The binder covers a mostly helical surface on a family 2 glycosyl transferase from Hyphomicrobiales, where alanine, valine and leucine side chains lie among polar and charged ones. The binder is a nanobody, and residues are numbered sequentially along each chain, not by an antibody scheme. All structures and binding effects described here are computed, not measured.

Target sequence: MVTFLFFTRNDSAALAHSLVPLVHDAVEGHVSEVVVADSGSTDSTADLADAAGCRMVQLPETSLRDVVAGARADWIVVLEPGARLAEGWHNAVMDHVMRPESAAACFRPARKGGWFARIFRSVAARRGPLARGLVIARAQALANLSANARSGEDLIRGLALKVLDAEIEPAPKD

Starting nanobody: QVQLQESGGGLVQAGGSLRLSCAASGNTRLFVLVGWYRQAPGKEREFVAAITSYGVTDYADSVKGRFTISRDNAKNTVYLQMNSLKPEDTAVYYCASSLGRYWGQGTQVTVSS

A model of the two together, with the target as the first chain:
Amino acid sequence: MVTFLFFTRNDSAALAHSLVPLVHDAVEGHVSEVVVADSGSTDSTADLADAAGCRMVQLPETSLRDVVAGARADWIVVLEPGARLAEGWHNAVMDHVMRPESAAACFRPARKGGWFARIFRSVAARRGPLARGLVIARAQALANLSANARSGEDLIRGLALKVLDAEIEPAPKD
Amino acid sequence: QVQLQESGGGLVQAGGSLRLSCAASGNTRLFVLVGWYRQAPGKEREFVAAITSYGVTDYADSVKGRFTISRDNAKNTVYLQMNSLKPEDTAVYYCASSLGRYWGQGTQVTVSS
């Protein structure tokens, strides 16, 4: 249904945290693939991603444009490593993509800090432009990318985002 | 290719406990992200719990506080300790790895009143 996209560098533990809840979404047929676009990890990030069933690509050897063009699904969900989507995200995304003029979107931050904070004792969540995730049509992502785009922040730059009725637990701050 | 084999199912009275095992063989490198699922007759398959090789866990709300997922990496085995069992927990329990790419055959759990 959607392609998940992570941008990683030395994020093995964080990526593992994000992948756990996606297991049941993949089994339910909501996930076409998980792509990990890695920028030269020296830890176990690549091994974890491959062994978990993700498709690994190396940046910059594969350009960001080629990563986006090669996505299996028409819609891409970008998450930061360590972020988690709450139950109901698929229905919110489906409702959004079924509309005639679907815009790029993000998720609503969890108000209680979510179970991630309780389990891992995170003290703060990230506040960057991708902290709330990005839901974007593959075609729109391609049209928005410049020739020198290199990061997930380049995917979201300049976009007005609709806030979907589903929660995200943003990745914890380092 | 990894092969997954569940064991430990059976018949138990309500309030009882069971421990399920999921043993991996073959290419055990692929046994990194493991989940338990269950399917009762006439119902859709339902997520129960998952664990990574780093010990990160997640649970369905319906089993939190009663079920514990764990793993022994040296034995390539994942466990599901099921306490305070209810008739509603009656199902075939499956383990799966690699985002649902590899599945075991399932083990029956029956909880009687």

Each variant is compared with its parent, the best design up to that point, beginning with the starting nanobody.

L33F, in CDR1, is expected to hurt binding badly. The parent's Leu33 rests against target Leu19, Val20, Val23 and Ala52, whereas the variant cannot be placed on the target with confidence. A rigid aromatic ring may fit this aliphatic patch poorly.

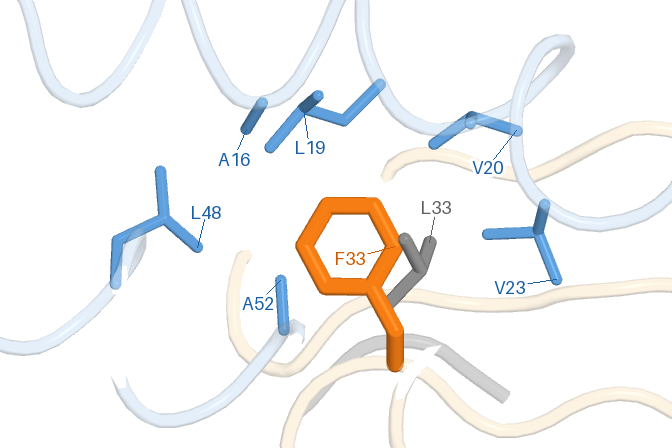
L33F beside target Leu19, Val20, Val23 and Ala52, with the old side chain gray, the new one orange and target residues blue. These views use one predicted model apiece and draw its polar contacts as dashes; the description keeps to bonds found in a majority of the models.

S98V, in CDR3, is also expected to do serious harm. Ser98 hydrogen-bonds to the backbone of target Ala51, which a valine side chain cannot do. No reliable binding mode emerges, so the missing hydroxyl is a plausible cause rather than an observed one.

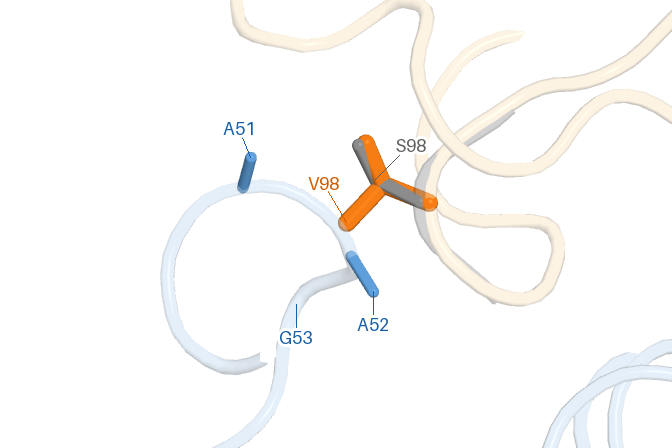
S98V, overlaid on the parent's pose, near target Ala51, Ala52 and Gly53.

With L33A, binding is expected to suffer greatly, and the placement is again uncertain. Alanine is probably too short to replace leucine's contacts around target Val20 and Val23. Since enlarging and shrinking the side chain both fare poorly, this position appears to need a close fit.

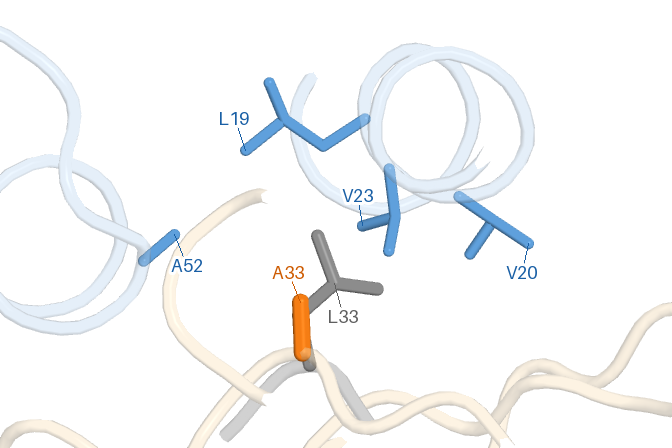
L33A with target Leu19, Val20, Val23 and Ala52.

V56S, in CDR2, is expected to help. Val56 lies against target His17 and Val20, while serine hydrogen-bonds to His17 and Arg84. The backbone of binder Thr57 also bonds to Arg84, and binder Val32 and Ala50 gain contact with target Leu48 and Val23, respectively. A small hydroxyl seems to suit this polar edge better than a hydrocarbon, and the variant becomes the parent.

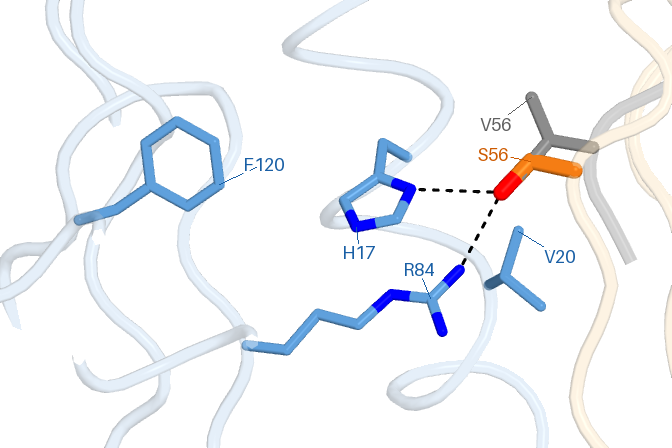
V56S among target His17, Val20 and Arg84.

Combining R29H in CDR1 with T52Y in CDR2 is expected to hurt considerably. Histidine gives up the salt bridge from Arg29 to target Asp50 and only grazes Ala51. Tyrosine keeps the threonine's contact with target Ala16 but exchanges Val20 for Leu48. Binder Arg101 gains a bond to the target Gly53 backbone, but binder Tyr54 loses its bond to Ser12, and the recent Val32 and Ala50 contacts disappear. Either mutation could be responsible.

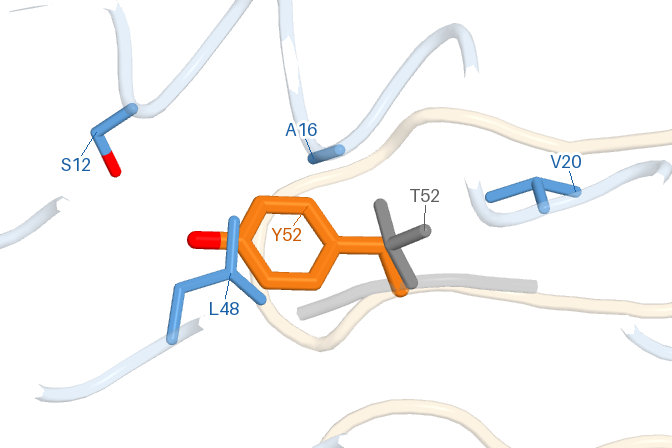
T52Y with target Ser12, Ala16, Val20 and Leu48.

A large loss is expected from L30R in CDR1 together with D58E in CDR2. Arg30 replaces leucine's packing on target Ala51 with a salt bridge to Asp50 and a hydrogen bond to its backbone. Glu58 moves from target Pro21 to Val20 and pairs with Arg84, while binder Thr57 loses its bond to that arginine and binder Ala50 leaves Val23. The new charge pairs apparently do not make up for the contacts they displace.

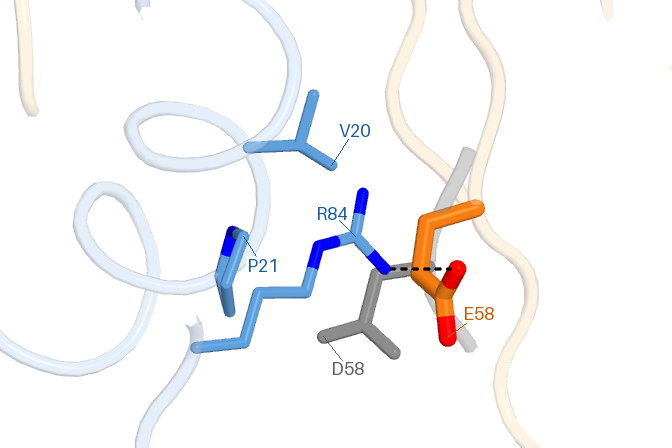
D58E with target Val20, Pro21 and Arg84.

The CDR1 pair L30H and L33Y is expected to hurt severely. The parent's leucines cover target Ala51 and the patch around Val20, respectively, and the variant has no dependable pose. The result agrees with the earlier aromatic substitution at position 33, although histidine may contribute.

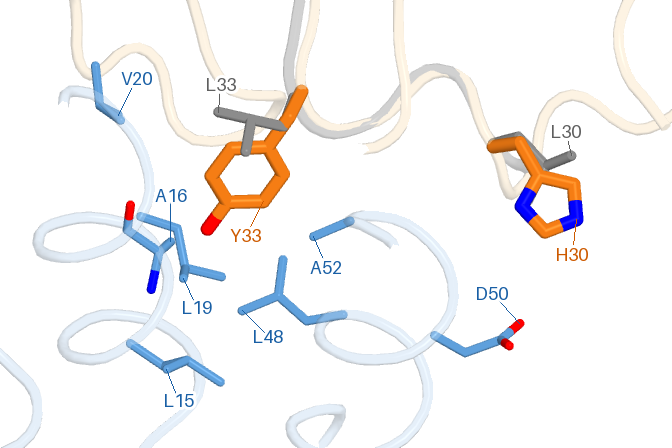
L33Y and L30H near target Leu19, Val20, Leu48, Asp50 and Ala52.

S98A is expected to hurt a great deal. Alanine loses the hydrogen bond to target Ala51 and only brushes Ala51, Ala52 and Gly53. Binder Arg101 gains a bond to the Gly53 backbone, and binder Ala50 loses contact with Val23. Because alanine adds no bulk, this variant points more directly than S98V to the importance of the hydroxyl.

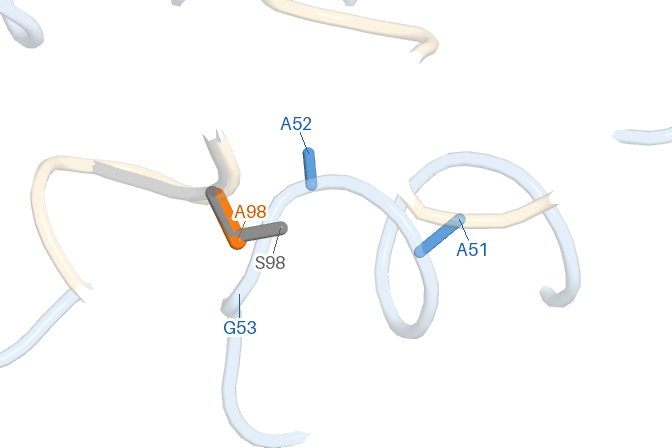
S98A beside target Ala51, Ala52 and Gly53.

When L33F and S98V are made together, the expected harm remains large. The leucine's packing and the serine's hydroxyl are both removed, and no trustworthy complex is obtained. Neither mutation rescues the other.

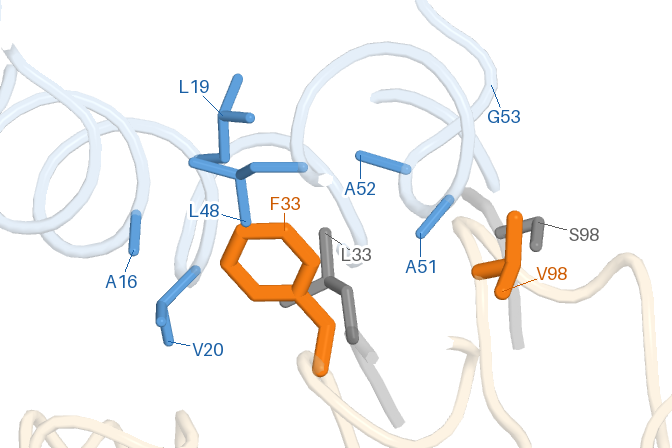
L33F and S98V with target Leu19, Val20, Ala51, Ala52 and Gly53.

G35V in CDR1 with D58F in CDR2 is expected to be very damaging. In the parent, Gly35 just reaches target Val23 and Asp58 lies against Pro21. Both replacements add bulk and could crowd the interface, but the variant's placement is too uncertain to show this.

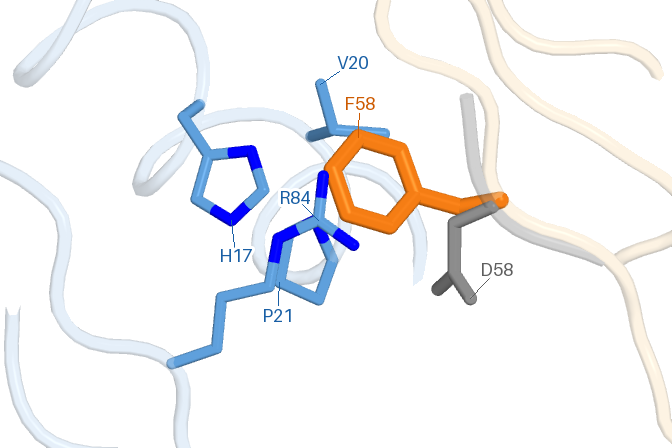
D58F, superimposed on the parent's pose, near target His17, Val20, Pro21 and Arg84.

S53I in CDR2 and L99F in CDR3 are together expected to help. Ser53 has no stable target contact, and isoleucine makes only a glancing one with Leu48. Phe99 retains leucine's contacts with target Val23, Ala26 and Val34 and extends to Leu19, Leu22, Ala52 and Gly53. Fuller coverage of this hydrophobic pocket is the likelier explanation, though the mutations are not tested separately. Both are carried forward.

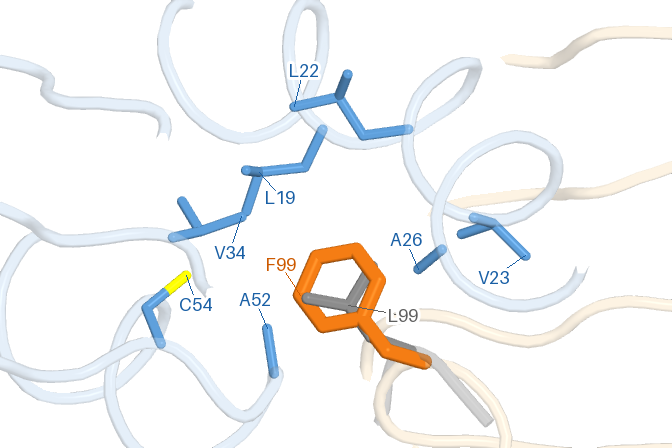
L99F among target Leu19, Leu22, Val23, Ala26, Val34 and Ala52.

Y54N, in CDR2, is expected to hurt. Tyr54 hydrogen-bonds to target Ser12 and Ser44 and lies across Ser12, Ala13, Ala16 and Leu48, whereas asparagine only skims Ser12, Ala13 and Ala16. Binder Leu30 also loses contact with Ala51, while Phe99 adds target Cys54. Polarity alone seems insufficient without tyrosine's reach and flat ring.

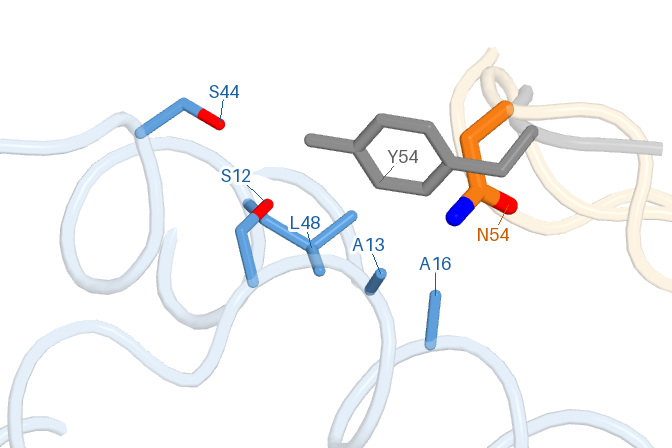
Y54N with target Ser12, Ala13, Ala16, Ser44 and Leu48.

For F99I, the expectation is a steep loss. Isoleucine keeps only target Val23 and Ala52 of the ring's partners. Binder Arg29 loses its packing on Ala51, Leu33 leaves Ala52, and framework Tyr37 no longer bonds to the Val23 backbone. The pocket appears to reward reach and shape as well as hydrophobicity.

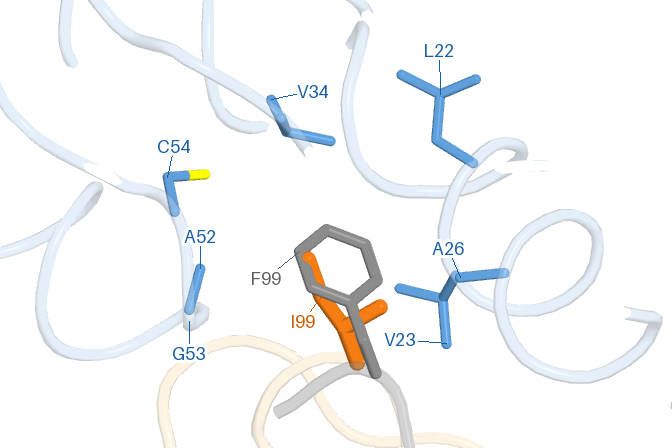
F99I with target Leu22, Val23, Ala26, Val34, Ala52 and Gly53.

S56R is expected to hurt substantially. Arginine bonds to and lies against target His17 but loses serine's bond to Arg84, and binder Phe99 loses contact with Leu19. A long, positive side chain is probably a poor neighbor for the target's own arginine.

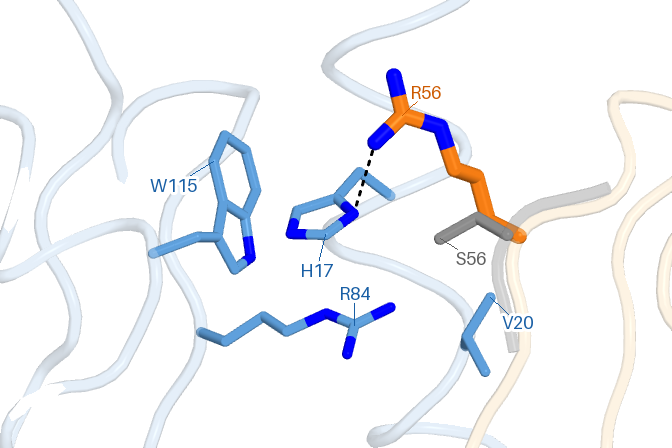
S56R near target His17, Val20 and Arg84.

L30F in CDR1 with T57S in CDR2 is expected to help, and becomes the parent. Phe30 sits on target Ala51 as leucine did, and Ser57 keeps the backbone bond to Arg84. Framework Phe47 gains contact with target Val23, but binder Leu33 and Phe99 lose Leu19, and Tyr37 loses its bond to the Val23 backbone. These contacts do not explain the gain or assign it to either mutation.

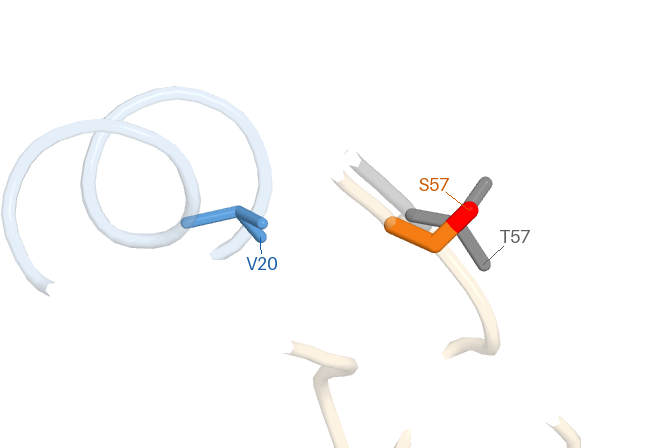
T57S near target Val20.

R29K and F30I, both in CDR1, are expected to do considerable harm. The parent's Arg29 forms salt bridges with target Asp47 and Asp50, and both it and Phe30 rest on Ala51. Lysine and isoleucine make only marginal contact with Ala51, although binder Phe99 regains Ala26. Lysine keeps the charge but not the salt bridges, suggesting a role for arginine's length and broad guanidinium group, though F30I may share the blame.

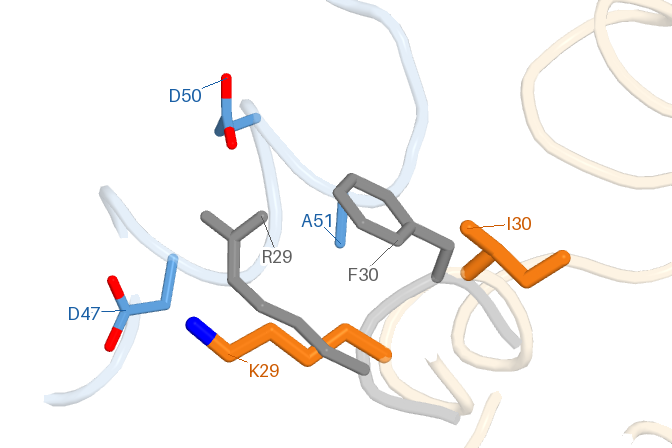
R29K and F30I beside target Asp47, Asp50 and Ala51.

On its own, R29L is expected to hurt greatly. Leucine cannot pair with target Asp47 or Asp50 and scarcely reaches Ala51, and binder Phe99 loses contact with target Val34. This single mutation supports the inference that arginine helps hold CDR1 against the acidic patch.

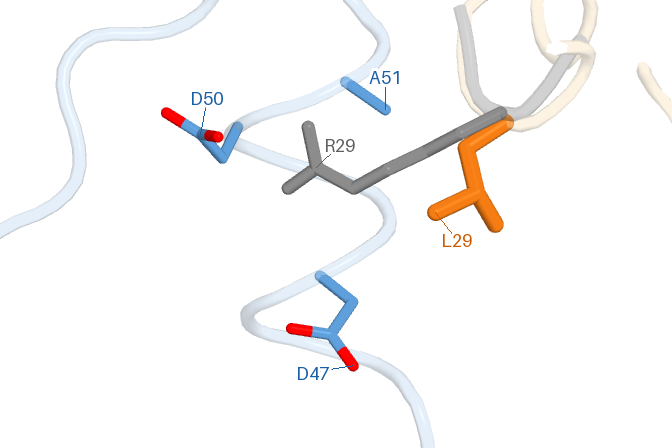
R29L beside target Asp47, Asp50 and Ala51.

Pairing S98G with F99P in CDR3 is expected to hurt severely. Glycine loses the bond to target Ala51 and the packing on Ala52, and proline makes only light contacts in place of the ring's packing on Leu22, Val23, Val34 and Gly53. Contacts shift elsewhere, with gains for binder Leu33, Tyr37 and Trp103 and losses for Arg29, Val32 and Phe47. Both mutations remove features that earlier variants suggest are important, and they may also reshape the loop.

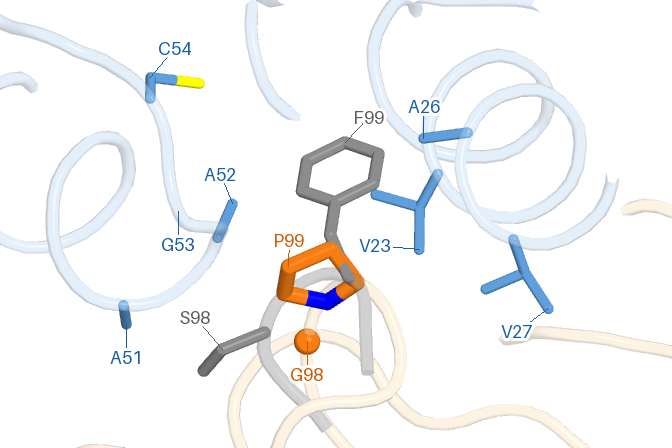
F99P and S98G with target Val23, Val27, Ala51, Ala52 and Gly53.

The best design overall carries L30F, S53I, V56S, T57S and L99F. Its modelled interface is confident, and it is expected to bind far better than the starting nanobody.

Final nanobody: QVQLQESGGGLVQAGGSLRLSCAASGNTRFFVLVGWYRQAPGKEREFVAAITIYGSSDYADSVKGRFTISRDNAKNTVYLQMNSLKPEDTAVYYCASSFGRYWGQGTQVTVSS

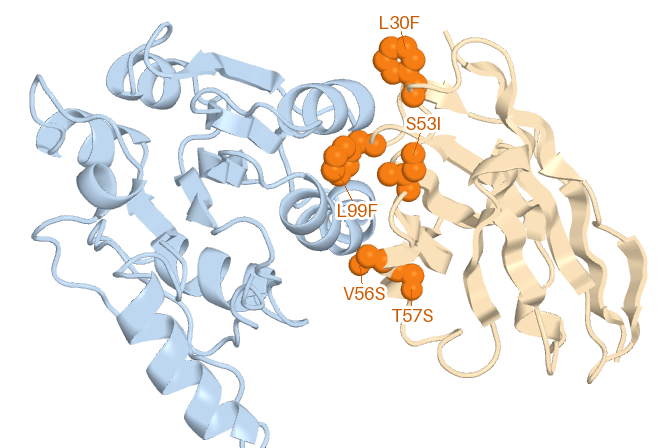
The final complex, with the target pale blue, the binder pale orange and side chains that differ from the start shown as orange spheres.

The predictions favor a binder that covers the target's hydrophobic center with well-fitted side chains and secures its edges with polar contacts. At the center, they favor leucine at binder position 33, against target Val20, Val23 and Ala52, and phenylalanine at 99, against Leu22, Val23 and Val34. Framework Tyr37 and Phe47 add coverage of target Val23 and Val27, though neither is varied here. At the edges, the preferred binder residues are Arg29 for target Asp47 and Asp50, Ser98 for the Ala51 backbone, Tyr54 for Ser12 and Ser44, and Ser56 for His17 and Arg84. Phe30, Ile53 and Ser57 belong to favorable pairs, but their individual value is unresolved.

The predictions argue against an aromatic ring or alanine at position 33, isoleucine at 99, removal of the hydroxyl at 98, asparagine at 54, arginine at 56 and replacement of Arg29. Added bulk at 35, 52 and 58 is also suspect, although it appears only alongside other mutations. A new salt bridge is no assurance of better predicted binding when existing packing and hydrogen bonds are lost with it.